# Fitting a helical minibinder to a DUF1905 protein

The target was a DUF1905 domain-containing protein from the Terrabacteria group. Its binding site combined aromatic residues on β-strands with neighbouring loops, bordered by charged side chains.

Target sequence: MTGDALEVTGEVWYWRGPAPYHFVTVPMPQAEEIREIAAEVTYGWGMIPVSGRLGATEFTTSLWPKDGGYVVPLKDAVRRAEQIDLDDTVTVHLTIAPRDR

Starting binder, 93 residues: SELKKAEKEFDKNAHNLEDALMAIAYVYLVFVKRAEKKFGPQPKFEKKAFNIAKKYLKKVEKLGFKDRKKVKKLFMKSAREIIKAYKEAVAAN

Folding the sequences together gives this model.
């Protein structure tokens, strides 16, 4: 597995921002791995572009830098397709690379 | 400039309605955390930034994502207002 191909397992949690949203936290070993290449792929205020797969559903998003690590946004369409709720444990397969465009 | 960073974030990240909503929320988070780091708790600014974000989230939700240029315009207005509020908070400290 390269630094741009990661498997993230964690519990789904809920952010109480102005748009409440669901995330999974990237564990520290993988977060450190992402940090090593962050300068090559980041944009704006530190987001990391990724392609992901959860179960049978493929998606694209960007990791948010947060609390010294990264969090994976779980979009509504992905959660509905895979019937994922708060506090479920999920495994997300991430590929870290700039998207073509 | 911060507005140029906001524009780049939108251009690279926002490809549907949900992305656009999250982009607005992320601008809010960036500046609230920046203010907290620099000055400690800033409840007046944080409430103002939250209200700005909510205003534009509602506008984007109502508009939908059929016209990406119009959505981007709303996002950039949100970013501009939050950045302005942040600068006012900096000046007050």
């Amino acid at each position: 597995m390269t630094g741009d191909a990661l498997e993230v397992t964690g519990e789904v949690w809920y952010w109480r921002g102005p748009a409440p949203y669901h995330f999974v936290t990237v564990p520290m070993p993988q977060a450190e791995e992402i940090r090593e290449i962050a300068a090559e792929v980041t944009y704006g205020w530190g987001m990391i572009p990724v392609s992901g797969r959860l179960g049978a559903t493929e998606f694209t998003t960007s990791l948010w830098p947060k609390d010294g690590g990264y969090v994976v946004p779980l979009k509504d369409a992905v959660r509905r397709a895979e019937q994922i709720d708060l506090d479920d444990t999920v495994t997300v397969h991430l590929t870290i690379a700039p998207r073509d465009r | 400039s911060e507005l140029k960073k906001a524009e780049k974030e939108f251009d690279k990240n926002a490809h549907n309605l949900e992305d656009a909503l999250m982009a607005i929320a992320y601008v809010y988070l960036v500046f609230v955390k920046r203010a907290e780091k620099k000055f400690g708790p800033q409840p007046k600014f944080e409430k103002k930034a939250f209200n700005i974000a909510k205003k534009y989230l509602k506008k984007v939700e109502k508009l939908g994502f059929k016209d990406r240029k119009k959505v981007k315009k709303l996002f950039m207005k949100s970013a501009r207002e939050i950045i302005k509020a942040y600068k006012e908070a900096v000046a007050a400290n």

Binder helix 1 lay against the target loop bearing Tyr43, Gly44, Trp45 and Met47. Helix 2 met that loop too, crossed target Trp15, Tyr21 and Trp64, and reached target Lys75 and Asp76. Helix 3 covered a second target loop at Gly17, Pro18 and Ala19.

Each step made one substitution in the parent, the best design up to that point. All structures and effects on binding described here were predicted by a model, and none was measured in a laboratory.

## Step 1: Position 30

Changing valine 30 to proline made the design far less likely to bind, by the model. The valine had rested against target Trp45, but the variant could not be placed reliably on the target. Proline lacks the amide hydrogen that a helix needs, so it probably distorted helix 2.

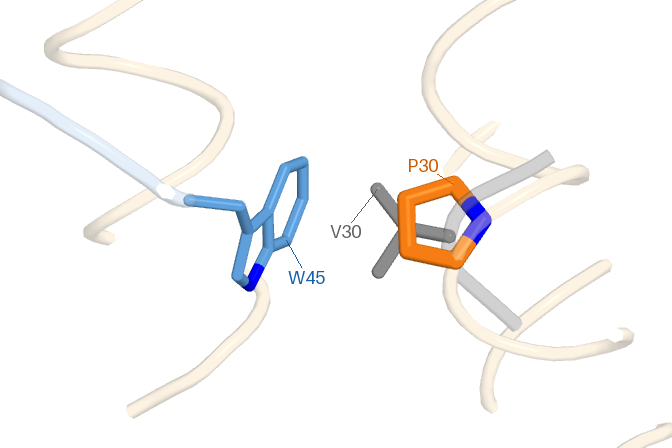
Valine 30 (gray) to proline (orange) beside target Trp45 (blue), with the variant laid onto the parent's pose. Dashes in these pictures mark polar contacts in a single prediction; a bond that most other predictions lack is treated as absent in the text.

## Step 2: Position 9

The model judged binding less likely after the substitution of glutamate 9 to arginine. Like glutamate, this helix 1 arginine touched target Trp45 and Met47, and it also reached Tyr43 and hydrogen-bonded to the Gly44 backbone. These added contacts did not explain the decline, although the reversed charge may have mattered.

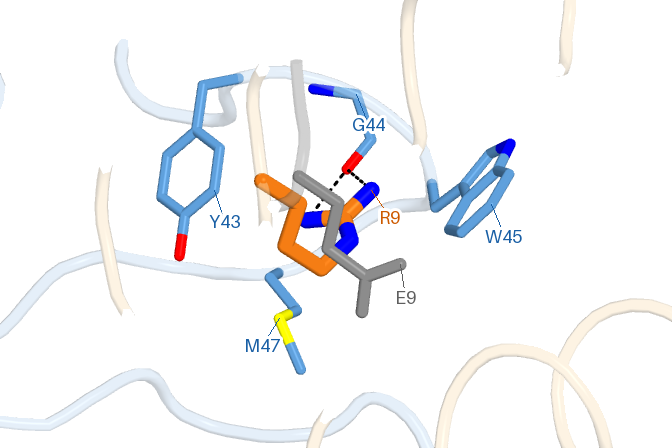
Glutamate 9 to arginine, with target Tyr43, Gly44, Trp45 and Met47.

## Step 3: Position 28

Tyrosine 28 to methionine sharply lowered the predicted likelihood of binding. The tyrosine, on helix 2, had lain against target Trp15 and Pro18, and without it no dependable complex emerged. A flexible chain was presumably a poor replacement for a flat face against those rings.

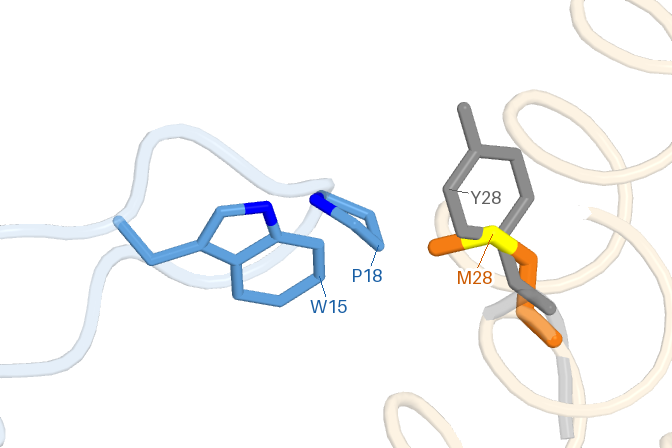
Tyrosine 28 to methionine, with target Trp15 and Pro18.

## Step 4: Position 9

With glutamate 9 changed to tryptophan, the modelled chance of binding stayed about the same, and the parent was retained. Tryptophan kept the contact with target Met47 but gave up Trp45, suggesting that touching Trp45 from this position was dispensable.

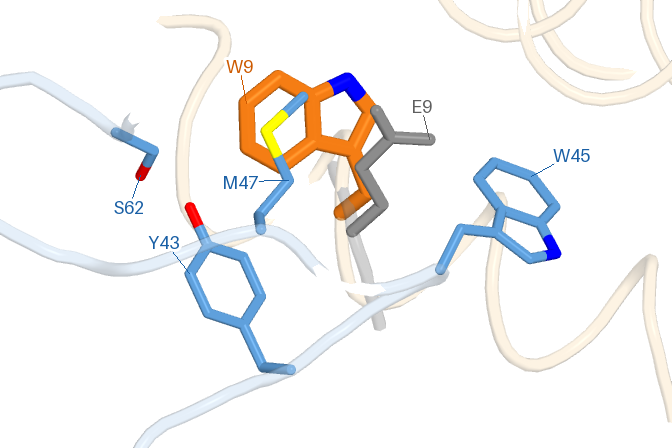
Glutamate 9 to tryptophan, with target Tyr43, Trp45, Met47 and Ser62.

## Step 5: Position 18

Glutamate 18 to phenylalanine left the design much less likely to bind in the model. The helix 2 glutamate had touched target Lys75 and Asp76 and hydrogen-bonded to the Asp76 backbone, whereas the variant's placement was uncertain. A nonpolar ring could neither form that bond nor complement the lysine's charge, which may explain the loss.

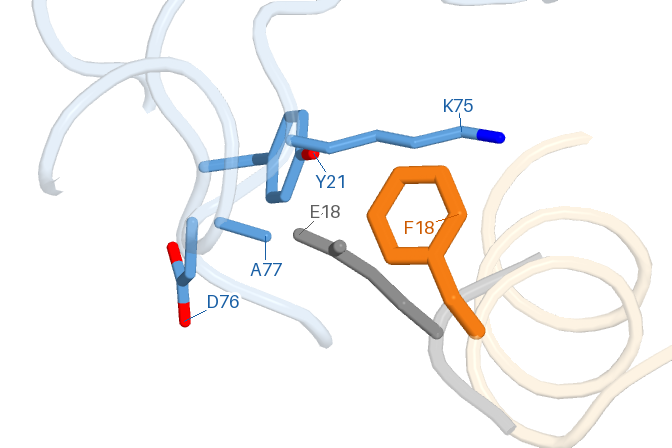
Glutamate 18 to phenylalanine, with target Tyr21, Lys75, Asp76 and Ala77.

## Step 6: Position 25

Binding became far less likely, by the model, on changing alanine 25 to isoleucine. The alanine had sat against target Trp15, and the variant found no convincing fit. The larger, branched side chain probably crowded a spot where helix 2 ran close to the target.

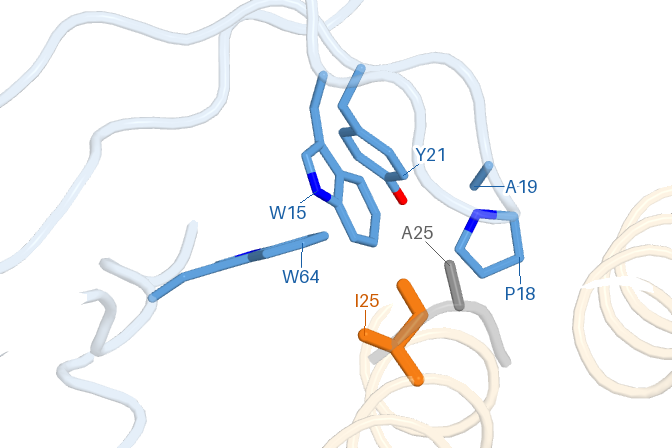
Alanine 25 to isoleucine, with target Trp15, Pro18, Ala19, Tyr21 and Trp64.

## Step 7: Position 28

Tyrosine 28 to arginine gave a design that the model considered much less likely to bind. The tyrosine's contacts with target Trp15 and Pro18 gave way to an uncertain complex. Since neither methionine nor arginine could stand in, the aromatic ring appeared to matter.

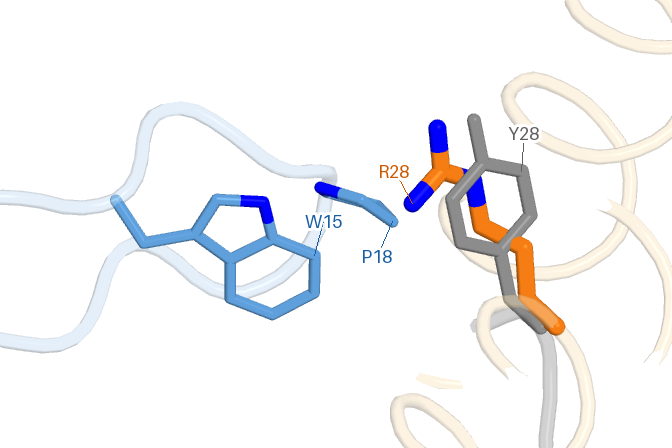
Tyrosine 28 to arginine, with target Trp15 and Pro18.

## Step 8: Position 26

The predicted chance of binding fell steeply with tyrosine 26 to valine. From the middle of helix 2, tyrosine had touched target Trp45, Met47, Trp64 and Pro65 and hydrogen-bonded to the Trp45 backbone. The model could not settle the variant on the target, plausibly because valine was too short to span these residues and had no hydroxyl.

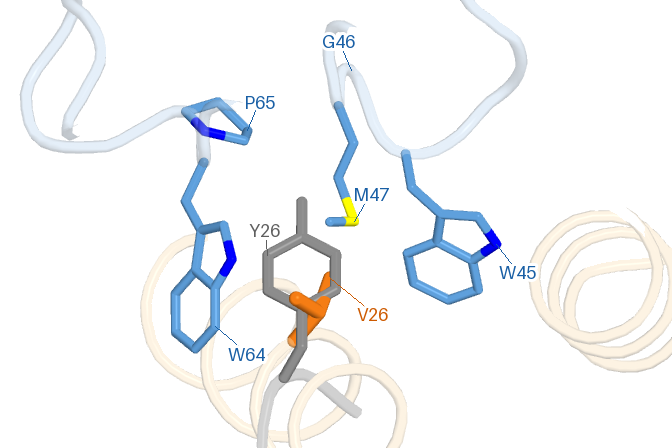
Tyrosine 26 to valine, with target Trp45, Gly46, Met47, Trp64 and Pro65.

## Step 9: Position 53

Alanine 53 to glutamate made binding less likely, according to the model. Both residues touched target Pro18 from helix 3, but in the variant binder Lys54 lost its contact and backbone hydrogen bond with Pro18, and binder Asn13 lost its hydrogen bond to target Tyr43. The backbone of binder Leu21 gained one to target Tyr21. The longer, charged side chain may have shifted the binder's seating.

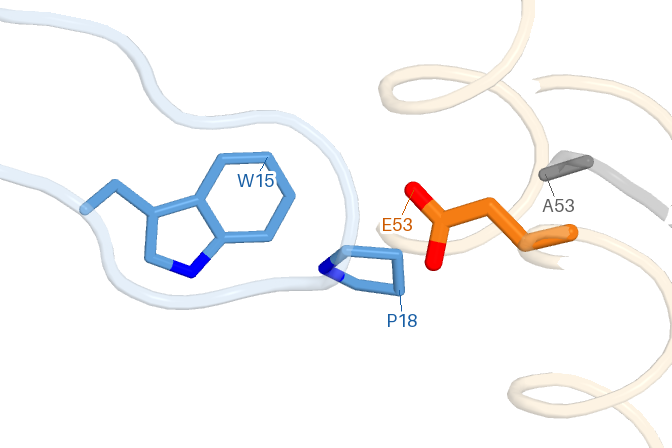
Alanine 53 to glutamate, with target Trp15 and Pro18.

## Step 10: Position 9

Changing glutamate 9 to tyrosine reduced the modelled likelihood of binding. Tyrosine stayed against target Met47 and exchanged Trp45 for Tyr43. Tryptophan had left Trp45 without evident cost, so that lost contact alone could not explain the result.

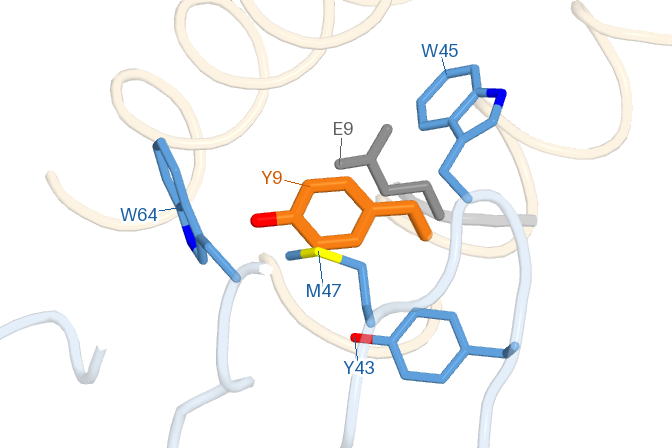
Glutamate 9 to tyrosine, with target Tyr43, Trp45, Met47 and Trp64.

## Step 11: Position 27

Valine 27 to isoleucine left the design about as likely to bind, by the model, and was not kept. Both branched hydrophobic residues met target Trp45 from helix 2, and the extra carbon apparently added little.

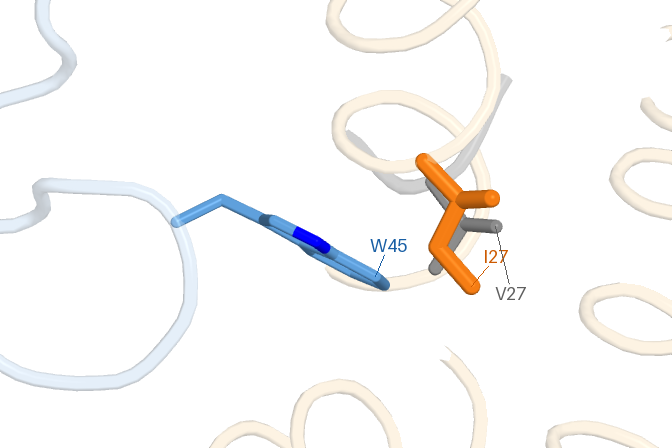
Valine 27 to isoleucine, with target Trp45.

## Step 12: Position 8

Lysine 8 to arginine made little difference to predicted binding, so the parent stood. The helix 1 lysine had only grazed target Tyr43, and arginine made no lasting contact. Elsewhere, binder Glu18 no longer rested against target Asp76, and binder Lys54 lost its hydrogen bond to target Pro18, without evident cost.

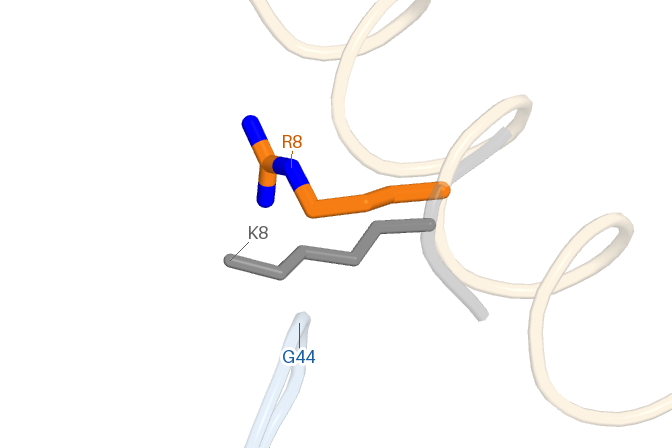
Lysine 8 to arginine, with target Gly44.

## Step 13: Position 8

Lysine 8 to glutamate made the design more likely to bind, by the model, and this variant became the parent. Where lysine had scarcely reached target Tyr43, glutamate lay against it and hydrogen-bonded to the Gly44 backbone. A carboxylate can accept a bond from a backbone amide, which may be why it helped where arginine had not.

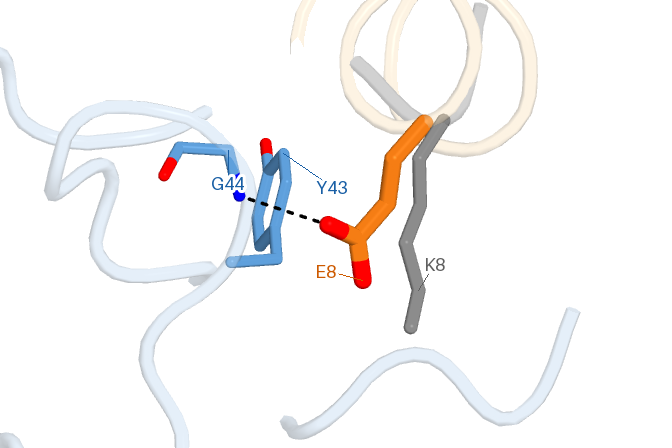
Lysine 8 to glutamate, with target Tyr43 and Gly44.

## Step 14: Position 53

After the substitution of alanine 53 to phenylalanine, the model rated binding far less likely. Alanine had fitted against target Pro18, but the variant had no trustworthy placement. Together with the milder decline for glutamate, this suggested little spare room between helix 3 and the loop.

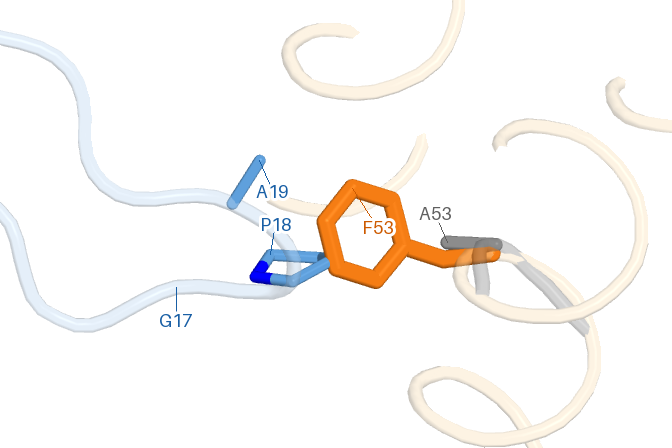
Alanine 53 to phenylalanine, laid onto the parent's pose, with target Gly17, Pro18 and Ala19.

## Step 15: Position 33

Lysine 33 to glutamate raised the predicted likelihood of binding and was carried forward. The helix 2 lysine had made no persistent contact, whereas glutamate touched target Lys66 and hydrogen-bonded to the Asp67 backbone. Binder Leu29 also gained contact with target Lys66. These gains, and an opposite charge beside Lys66, apparently outweighed repulsion from the nearby Asp67 side chain.

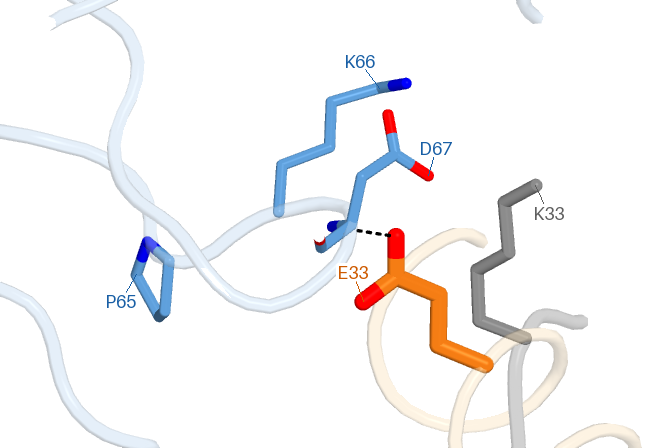
Lysine 33 to glutamate, with target Pro65, Lys66 and Asp67.

## Step 16: Position 25

Alanine 25 to serine produced a new parent, more likely to bind according to the model. Serine preserved alanine's contact with target Trp15 and added a hydrogen bond to the target's Ala19 backbone. It was probably small enough to fit where isoleucine had not, while offering a hydroxyl to the loop.

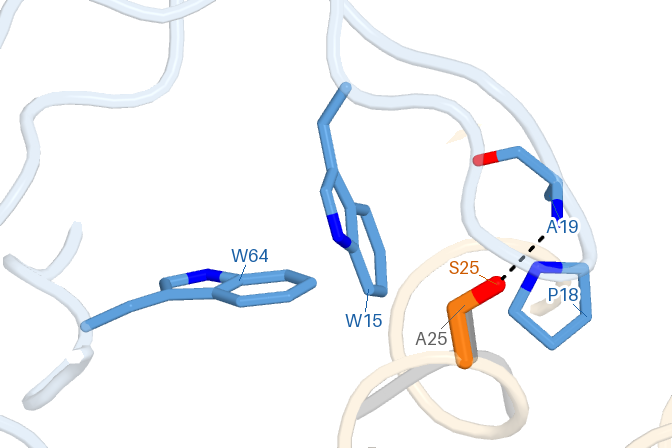
Alanine 25 to serine, with target Trp15, Pro18, Ala19 and Trp64.

## Step 17: Position 25

The model found binding less likely with serine 25 changed to proline, so serine stayed. Proline touched target Trp15 and Ala19 but lacked serine's hydrogen bond, and binder Lys54 lost its bond to the target's Pro18 backbone. Those losses, perhaps with strain in helix 2, could account for the decline.

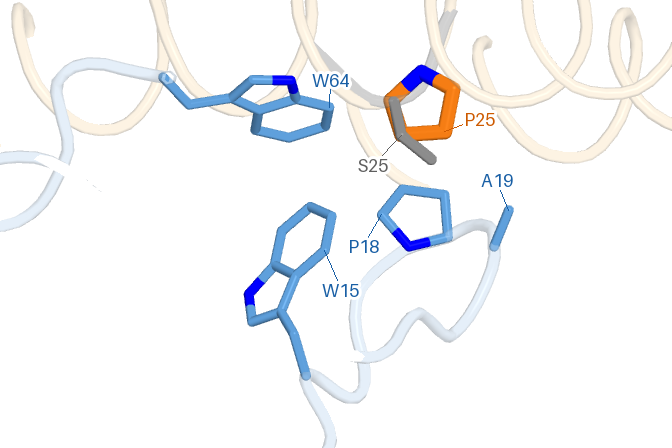
Serine 25 to proline, with target Trp15, Pro18, Ala19 and Trp64.

## Step 18: Position 57

Leucine 57 to histidine lowered the computed chance of binding and was discarded. Histidine kept the helix 3 leucine's contacts with target Pro18 and Ala19 and added a hydrogen bond to the Pro18 backbone. Binder Glu18 also no longer sat close to the like charge of target Asp76. These seemingly favorable changes left the outcome unexplained.

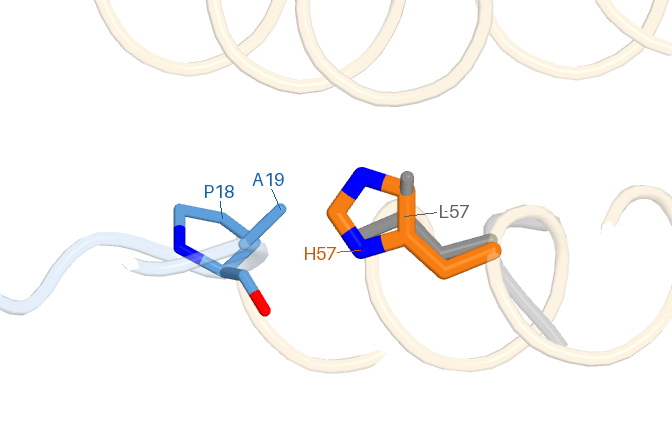
Leucine 57 to histidine, with target Pro18 and Ala19.

## The resulting design

The best design carried three substitutions: lysine 8 to glutamate, alanine 25 to serine and lysine 33 to glutamate. By the model, it was far more likely to bind than the starting design, and its interface was predicted with confidence.

Final sequence: SELKKAEEEFDKNAHNLEDALMAISYVYLVFVERAEKKFGPQPKFEKKAFNIAKKYLKKVEKLGFKDRKKVKKLFMKSAREIIKAYKEAVAAN

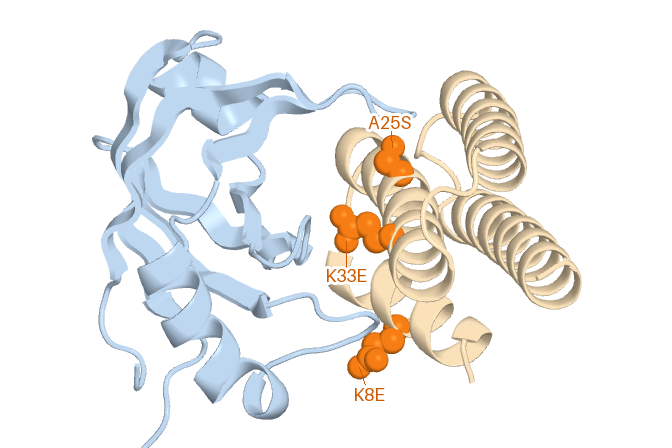
The final complex, with the target pale blue, the binder pale orange and the substituted side chains as orange spheres.

## What the target wanted from a binder

The predictions favored an interface centred on binder helix 2, with aromatic Tyr26 spanning target Trp45 and Trp64, aromatic Tyr28 against target Trp15 and Pro18, and acidic Glu18 beside target Lys75. Hydrophobic side chains suited target Trp45: valine at binder position 30, and valine or isoleucine at 27. Binder Asp19 formed a salt bridge with target Lys75, and binder Met22 touched target Tyr21 and Trp64, but neither was varied.

Around this core, the model preferred glutamate at binder positions 8 and 33 and a small serine at 25, each hydrogen-bonded to the backbone of a target loop. Such a bond was no guarantee, since arginine at 9 and histidine at 57 each made one yet fared worse than the original glutamate and leucine.

The predictions argued against bulk at binder positions 25 and 53, proline at 25 and 30, a nonpolar ring at 18, and removing the aromatic ring at 26 or 28.